Designing a minibinder against a Streptomyces acyl carrier protein

A tryptophan on one of its helices is the landmark of this site on a Streptomyces acyl carrier protein, sitting near a phenylalanine, with acidic residues on either flank. The starting binder is an 87-residue miniprotein. All structures here are computer models, and every outcome is a prediction drawn from them, not a measurement.

Target sequence: MADAAASPLTPETVLAAVAESMNAEASAEFRLDTPIVVDSFALVWLQHLLEEKHDLVIDPQYADLQNFSTPQAIYDYIRAHHPDRTGTEAEPAPAAPREEFRATAH

Starting binder: SRLRFLKALRKALYAIFADARNAEEVKDGLQRLLEFVERSGDRKLYDRLYKVYEELAKQEDPSDEVLEEVYNKFSSIIEEAIAEAAN

Structure prediction before any mutation:
């Protein structure tokens, strides 16, 4: 059904997935800074929702999970590990240009 | 997809029993799992799992052996559904 190229994830997109994984969708007070505890069940369901709805597979390590303290923190993890999925790319600062070199400082 | 959903249920079932410290946490986890099955619209799967859950919920202090039997029954029902979906 939803097989389209992945739209960029935003903090709000991640908030909605986290809320659904914790059965908190009805809470208007569930926010990006709401303290949460992601247990193994919620993690499994969050992973499922991200893959099903957003074509994103995450495989957080134990150290990453210790920082899953708010929906914002989960978004930050996704941005750091999947920057192409959030519209964020590390800007390279290479000394060696690619084929299409911009005019250099003379 | 249905197969991906069923595999997620299998993982969630394992997580419930792996994390639970007592029978009440098992019951709570199984209720959470059942809510997602209900939302999926799979009435047959829901009804089969609910009957197993209901027998557990009647017991105030189920033994570890009862909890293991519930895990095995939930797992068997989900695995059968996975096998059917893979065909």
């Amino acid at each position: 059904m939803a097989d389209a190229a992945a739209s960029p994830l935003t903090p709000e997109t991640v908030l909605a997935a986290v809320a659904e994984s914790m059965n908190a969708e009805a809470s208007a007070e569930f926010r990006l800074d709401t303290p949460i505890v992601v247990d193994s069940f919620a993690l499994v369901w969050l992973q499922h929702l991200l893959e099903e709805k957003h074509d994103l597979v995450i495989d957080p390590q134990y150290a990453d999970l210790q920082n899953f303290s708010t929906p914002q923190a989960i978004y930050d993890y996704i941005r750091a590990h999947h920057p192409d999925r959030t519209g964020t790319e590390a800007e390279p600062a290479p000394a060696a240009p690619r084929e299409e070199f911009r005019a250099t400082a003379h | 997809s249905r197969l991906r959903f069923l595999k997620a249920l299998r993982k969630a079932l394992y997580a419930i029993f792996a994390d639970a410290r007592n029978a009440e946490e098992v019951k709570d986890g199984l209720q959470r799992l059942l809510e997602f099955v209900e939302r999926s619209g799979d009435r047959k799967l829901y009804d089969r799992l609910y009957k197993v859950y209901e027998e557990l919920a009647k017991q105030e202090d189920p033994s570890d052996e009862v909890l293991e039997e519930v895990y095995n029954k939930f797992s068997s029902i989900i695995e059968e559904a996975i096998a059917e979906a893979a065909n």

That tryptophan is the target's W45, and the phenylalanine is F41. Binder helix 1 runs from the target's E51 and E52 past W45 to S40, while helix 2 reaches across F41 toward the target's N23 and E25. Each mutant is made from the incumbent, the best design so far, and compared with it.

1. As a result of R39K, on helix 2, predicted affinity increases. The arginine forms a salt bridge with the target's E25 and a hydrogen bond to its N23; lysine keeps only the bridge. Opposite charges still pair, but the contacts don't explain the gain. This mutant becomes the incumbent.

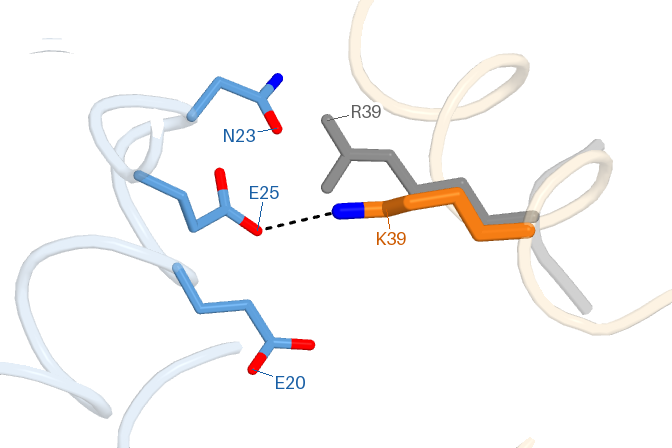
R39K near the target's E20, N23 and E25, with the old side chain gray, the new one orange and target residues blue. The close-ups each come from a single predicted structure, whose polar contacts are dashed; the text counts only contacts that most of the models share.

2. In the F36L mutant, predicted recognition is far poorer than in the incumbent. On helix 2, the phenylalanine lies against the target's E20, S21, F41 and W45. Leucine meets F41, V44 and W45 in a shifted pose, where the binder's R4 loses its bridge to the target's E52 and A8 leaves W45 and H48. Fresh contacts near the binder's N-terminus apparently don't compensate.

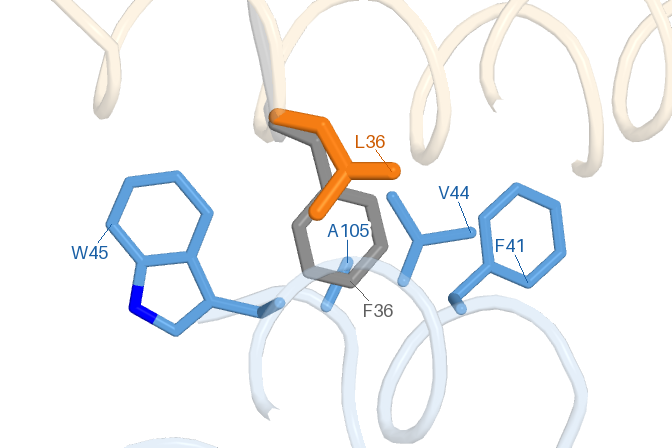
F36L with the target's F41, V44 and W45, the old binder laid onto the new pose.

3. Next is I16F on helix 1 with R32W on helix 2, a binder predicted to bind much more weakly than the incumbent. Both original residues touch the target's F41, and R32 also pairs with its D39. The mutant has no reliable placement. Crowding around F41 or the lost charge could be responsible.

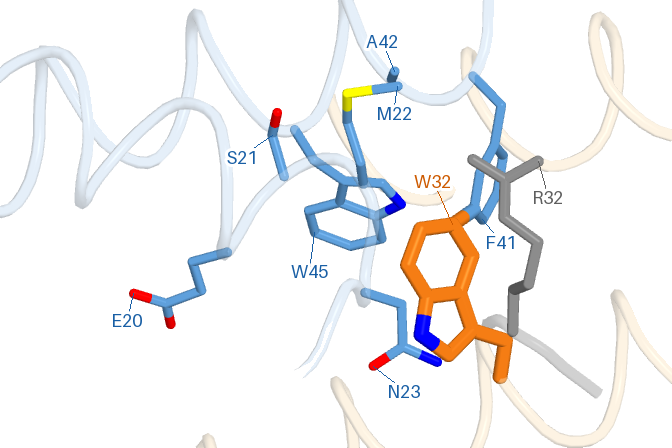
R32W among the target's S21, N23, F41, A42 and W45.

4. The R32E and L33F mutations, both on helix 2, hurt predicted binding badly. Both positions still touch the target's F41, but the salt bridge to its D39 is gone. Placing an acid near an aspartate is a plausible cause, though the bulkier F33 may contribute.

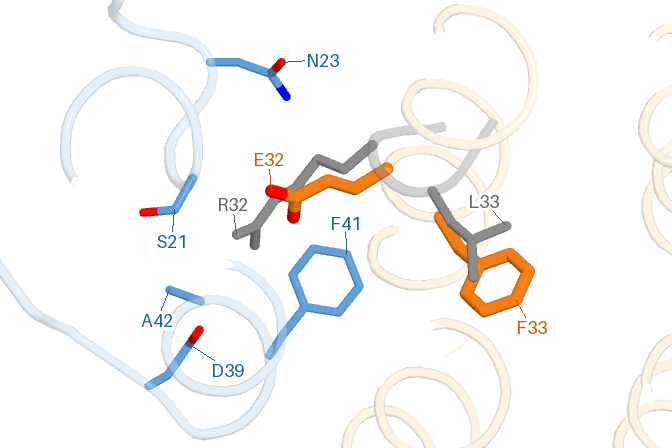
R32E and L33F near the target's N23, D39 and F41.

5. With A12G on helix 1 and F36Q on helix 2, predicted affinity rises. Alanine rests on the target's F41, whereas glycine only grazes F41 and V44. Glutamine stays against W45 and hydrogen-bonds to it and to the target's E20 backbone, bonds a phenyl ring cannot offer. The binder's R32 also gains contact with N23. Neither mutation can be credited alone, and both go into the new incumbent.

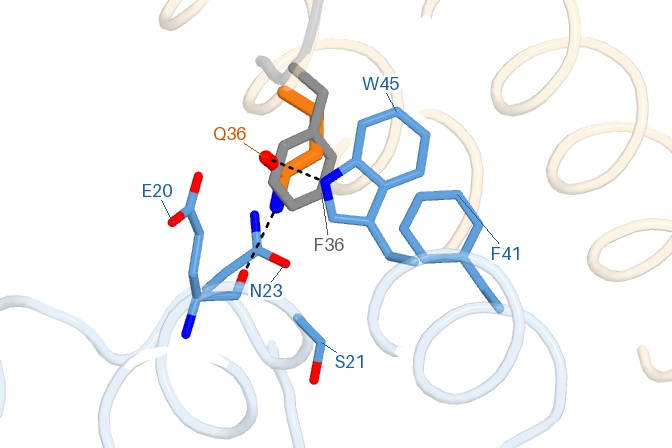
F36Q with the target's E20, S21, N23, F41 and W45.

6. In the mutant with A8K on helix 1 and D28S on helix 2, predicted recognition is poorer. Alanine sits against the target's W45 and H48; lysine gives up W45, lies along Q47 and H48, and bridges to E51. Position 28 has no lasting contact either way. An added salt bridge is no guarantee of improvement, though either mutation could carry the cost.

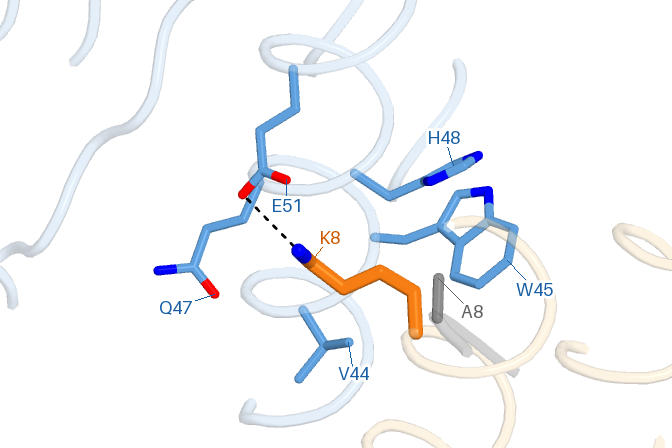
A8K beside the target's W45, Q47, H48 and E51.

7. A8Y alone gives a binder expected to bind about as strongly as the incumbent. Tyrosine also trades the target's W45 for Q47, keeps H48 and hydrogen-bonds to E51, while the binder's D19 settles against S40. The gains seem to offset the loss, and the incumbent stays.

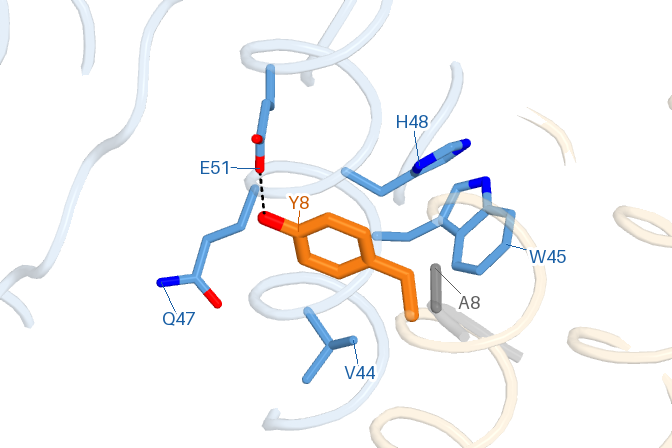
A8Y beside the target's W45, Q47, H48 and E51.

8. The F5L and L9A mutations on helix 1 are roughly neutral for predicted binding. Both original residues lean on the target's W45. L5 keeps that contact and adds H48, while A9 hardly reaches. The binder's L33 now meets W45, perhaps making up the difference, and R32 leaves N23. Neither mutation is kept.

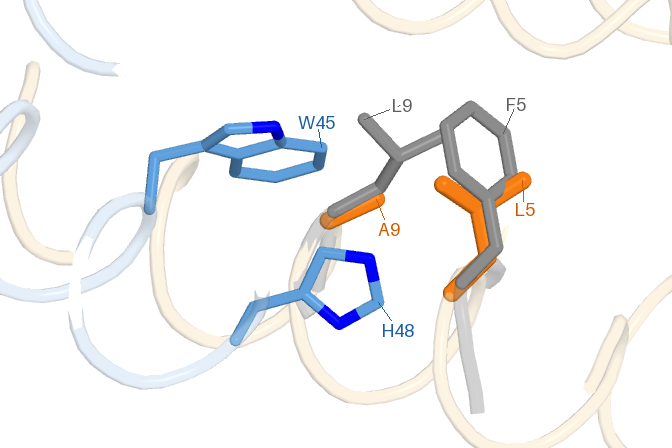
F5L and L9A with the target's W45 and H48.

9. As a result of R4M and I16E, both on helix 1, predicted affinity falls sharply. The incumbent's R4 bridges to the target's E51 and E52, and I16 covers F41. No trustworthy pose emerges for the mutant. Methionine cannot pair with acids, and glutamate is a poor partner for an aromatic face, so either could be to blame.

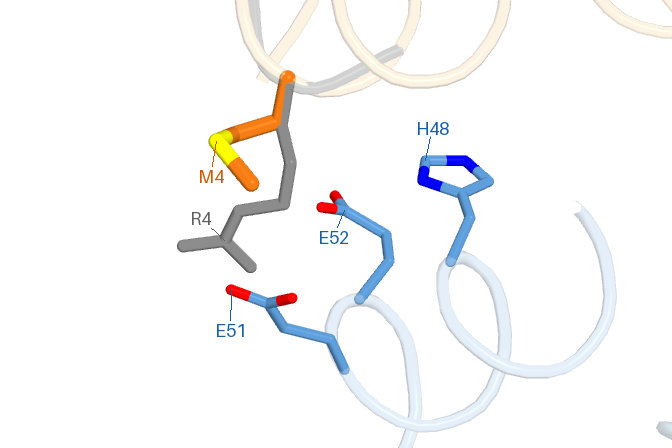
R4M near the target's H48, E51 and E52, the mutant laid onto the earlier design's pose.

10. With A8L on helix 1 and Q36V on helix 2, predicted recognition is far poorer. Again the complex cannot be modelled with confidence. Valine's side chain cannot make glutamine's hydrogen bonds to the target's E20 backbone and W45, and leucine adds bulk where alanine meets W45 and H48. Their separate effects are unknown.

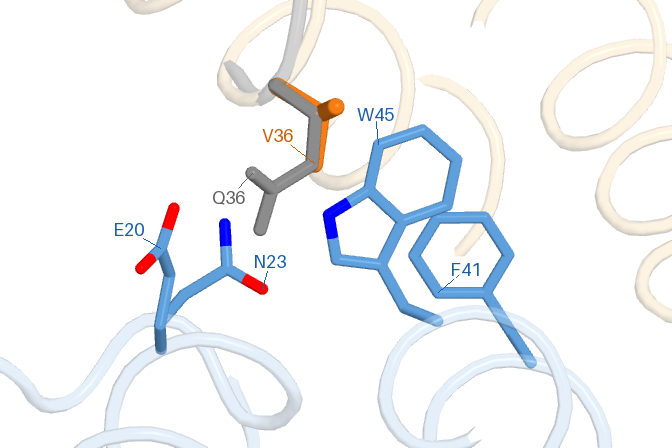
Q36V near the target's E20, N23, F41 and W45, the mutant laid onto the earlier design's pose.

11. Q36M with K39Q, both on helix 2, gives a binder predicted to bind more weakly. Methionine keeps contact with the target's W45 but loses the hydrogen bonds to it and to E20. Q39 gives up the bridge to the target's E25 and merely brushes N23, which the binder's R32 also leaves. These polar losses probably account for the decline.

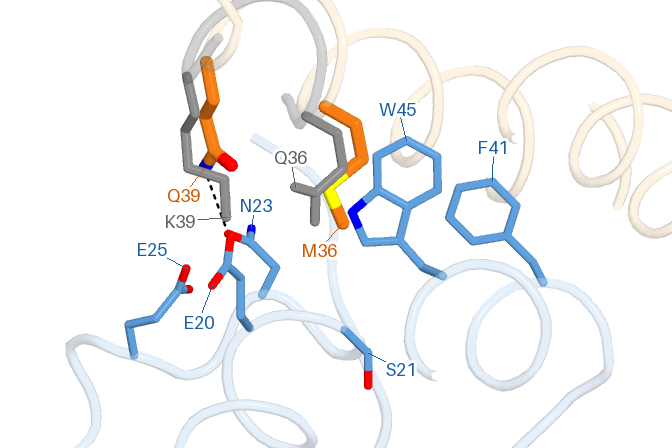
Q36M and K39Q with the target's E20, N23, E25 and W45.

12. The D28P mutation on helix 2 hurts predicted binding. Neither residue holds a steady contact with the target, and the only change, the binder's E35 nestling against the target's N23, doesn't explain the result. Proline lacks a backbone NH and may disturb the helix.

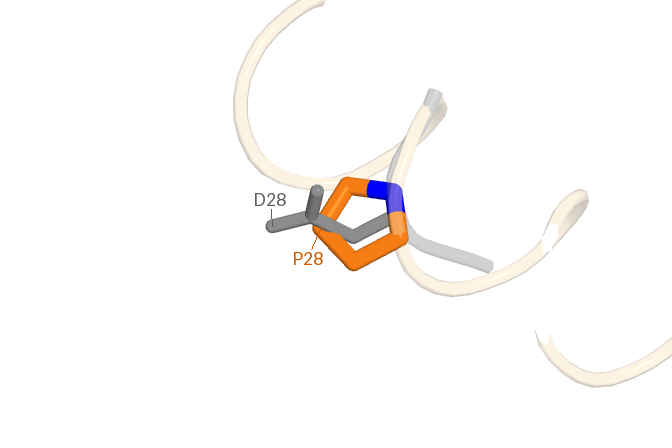
D28P, with no target residue close enough to be drawn.

13. With A15L on helix 1, predicted affinity drops steeply. Alanine touches the target's S40, and leucine extends to V44 as well. However, the binder's D19 loses its hydrogen bond to the S40 backbone, and R32 leaves N23. The larger side chain may prop the surfaces apart.

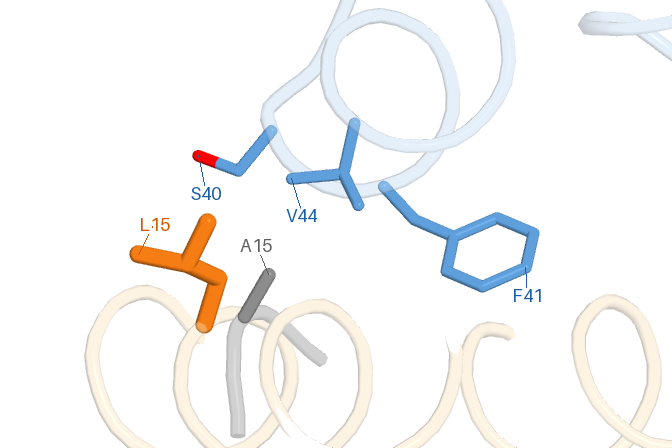
A15L against the target's S40, F41 and V44.

14. In the A8T mutant, predicted recognition is far poorer. Threonine keeps the target's W45 and H48 and adds a hydrogen bond to H48, which the binder's R4 now touches too. Over on helix 2, Q36 loses its bond to the target's E20 backbone and R32 leaves N23. Since tyrosine is tolerated here, size alone isn't the issue; branching close to the backbone may be.

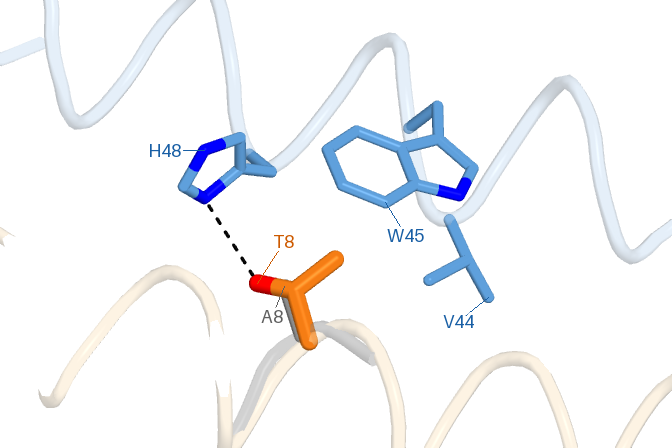
A8T with the target's V44, W45 and H48.

15. G12I, on helix 1, gives a binder expected to bind much more weakly. Where glycine skims the target's F41 and V44, isoleucine presses on both and on W45. The binder's R4 gains H48, but L9 leaves W45, R32 leaves N23 and D19 loses the S40 backbone bond. Filling this space seems to cost the contacts around it.

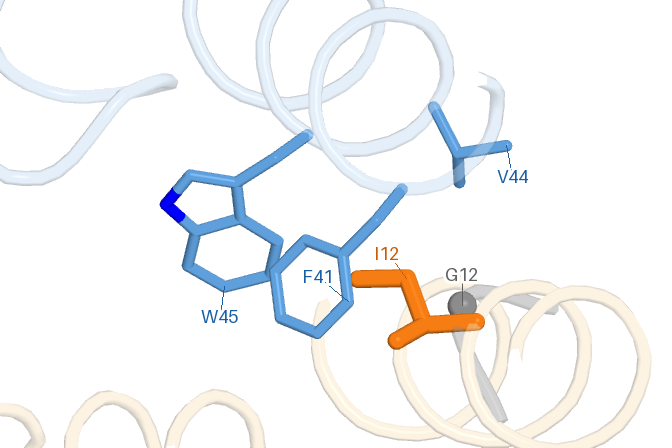
G12I against the target's F41, V44 and W45.

16. G12Q on helix 1 with E35R on helix 2 hurts predicted binding severely. Glutamine lies on the target's F41 and V44 and bonds to the F41 backbone, yet the binder's L9, D19 and R32 suffer the same losses as with isoleucine. That suggests crowding again, although R35 also forfeits the glutamate's hydrogen bond to the target's N23.

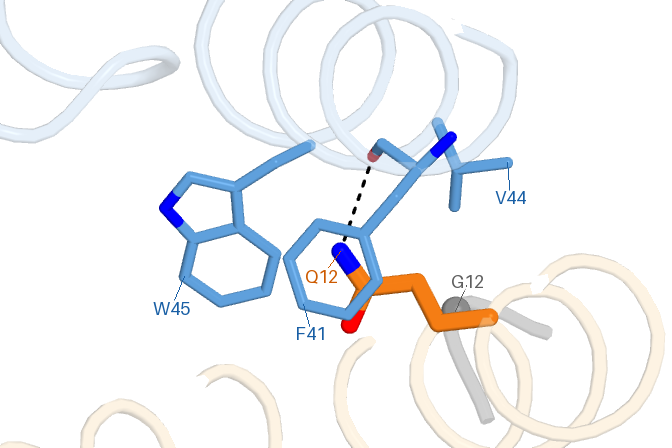
G12Q against the target's F41, V44 and W45.

17. As a result of S1Y, in the N-terminal loop, and E35Q, on helix 2, predicted affinity decreases greatly. The serine's backbone hydrogen-bonds to the target's E52, which tyrosine scarcely touches. Q35 retains the bond to N23. The lost E52 bond is the visible difference, but removing the charge at 35 could matter too.

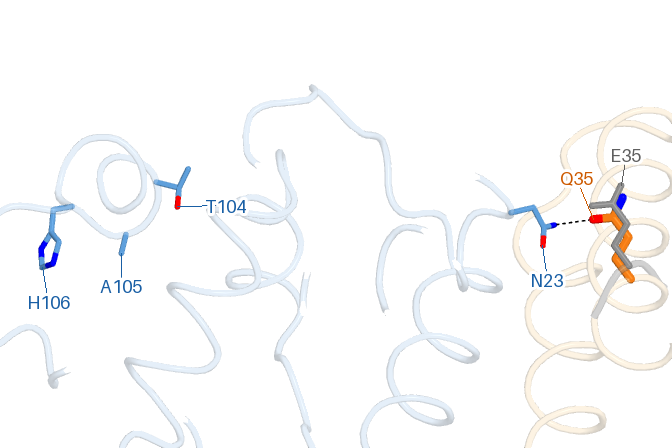
E35Q with the target's N23, T104, A105 and H106.

18. In the A15N mutant, predicted recognition is far poorer. Asparagine keeps alanine's contact with the target's S40 and hydrogen-bonds to its backbone, but the binder's D19 loses its own bond there. Leucine costs the same bond, so this spot on helix 1 appears short of room for polar and nonpolar groups alike.

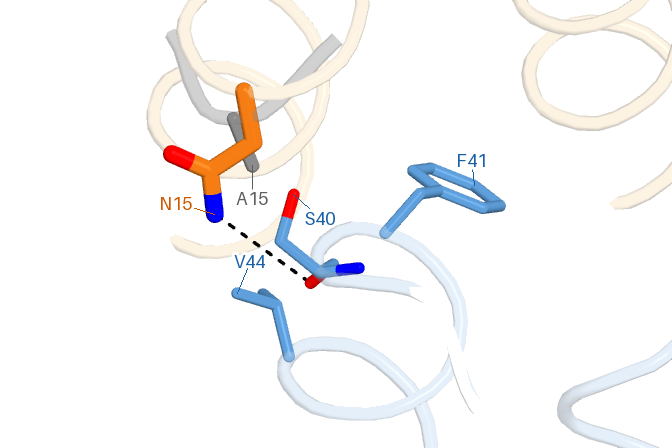
A15N against the target's S40, F41 and V44.

19. I16M on helix 1 with Q36L on helix 2 gives a binder predicted to bind more weakly. Methionine still covers the target's F41. Leucine exchanges glutamine's hydrogen bonds for contact with F41, V44 and W45, and the pose shifts: the binder's S1 switches from E52 to E51, R4 loses its E52 bridge and A8 leaves W45. F36L causes a similar shift, which points toward the leucine.

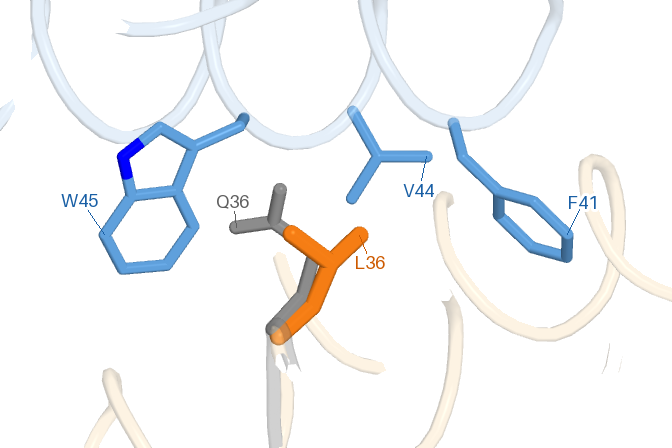
Q36L with the target's F41, V44 and W45, the old binder laid onto the new pose.

The best design overall is mutant 5, carrying A12G, F36Q and R39K. It is predicted to bind far better than the starting binder, with a confidently modelled interface.

Final binder: SRLRFLKALRKGLYAIFADARNAEEVKDGLQRLLEQVEKSGDRKLYDRLYKVYEELAKQEDPSDEVLEEVYNKFSSIIEEAIAEAAN

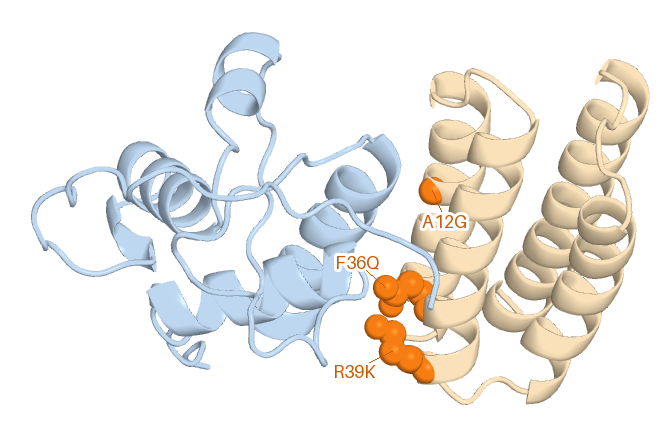
The final complex, target pale blue and binder pale orange, with side chains that differ from the start as orange spheres.

The predictions favor nonpolar cover for the target's two aromatic rings: the binder's I16 and L33 on F41, and F5, A8 and L9 on W45, where there is some latitude. Small residues should face the target's S40, F41 and V44, with glycine at binder position 12 and alanine at 15. At 36, the favored design has glutamine, which can both lie against W45 and hydrogen-bond to it and the E20 backbone.

Around that center, the models favor positive charges opposite the target's acids: R4 for E51 and E52, R32 for D39, and K39 for E25. The binder's S1, D19 and E35 supply hydrogen bonds to E52, S40 and N23, respectively, though much of the evidence for these polar positions comes from paired mutations. The predictions argue against enlarging positions 12 and 15, threonine at 8, proline at 28 and leucine at 36, and against any new contact that comes at the expense of those already holding the helices in place.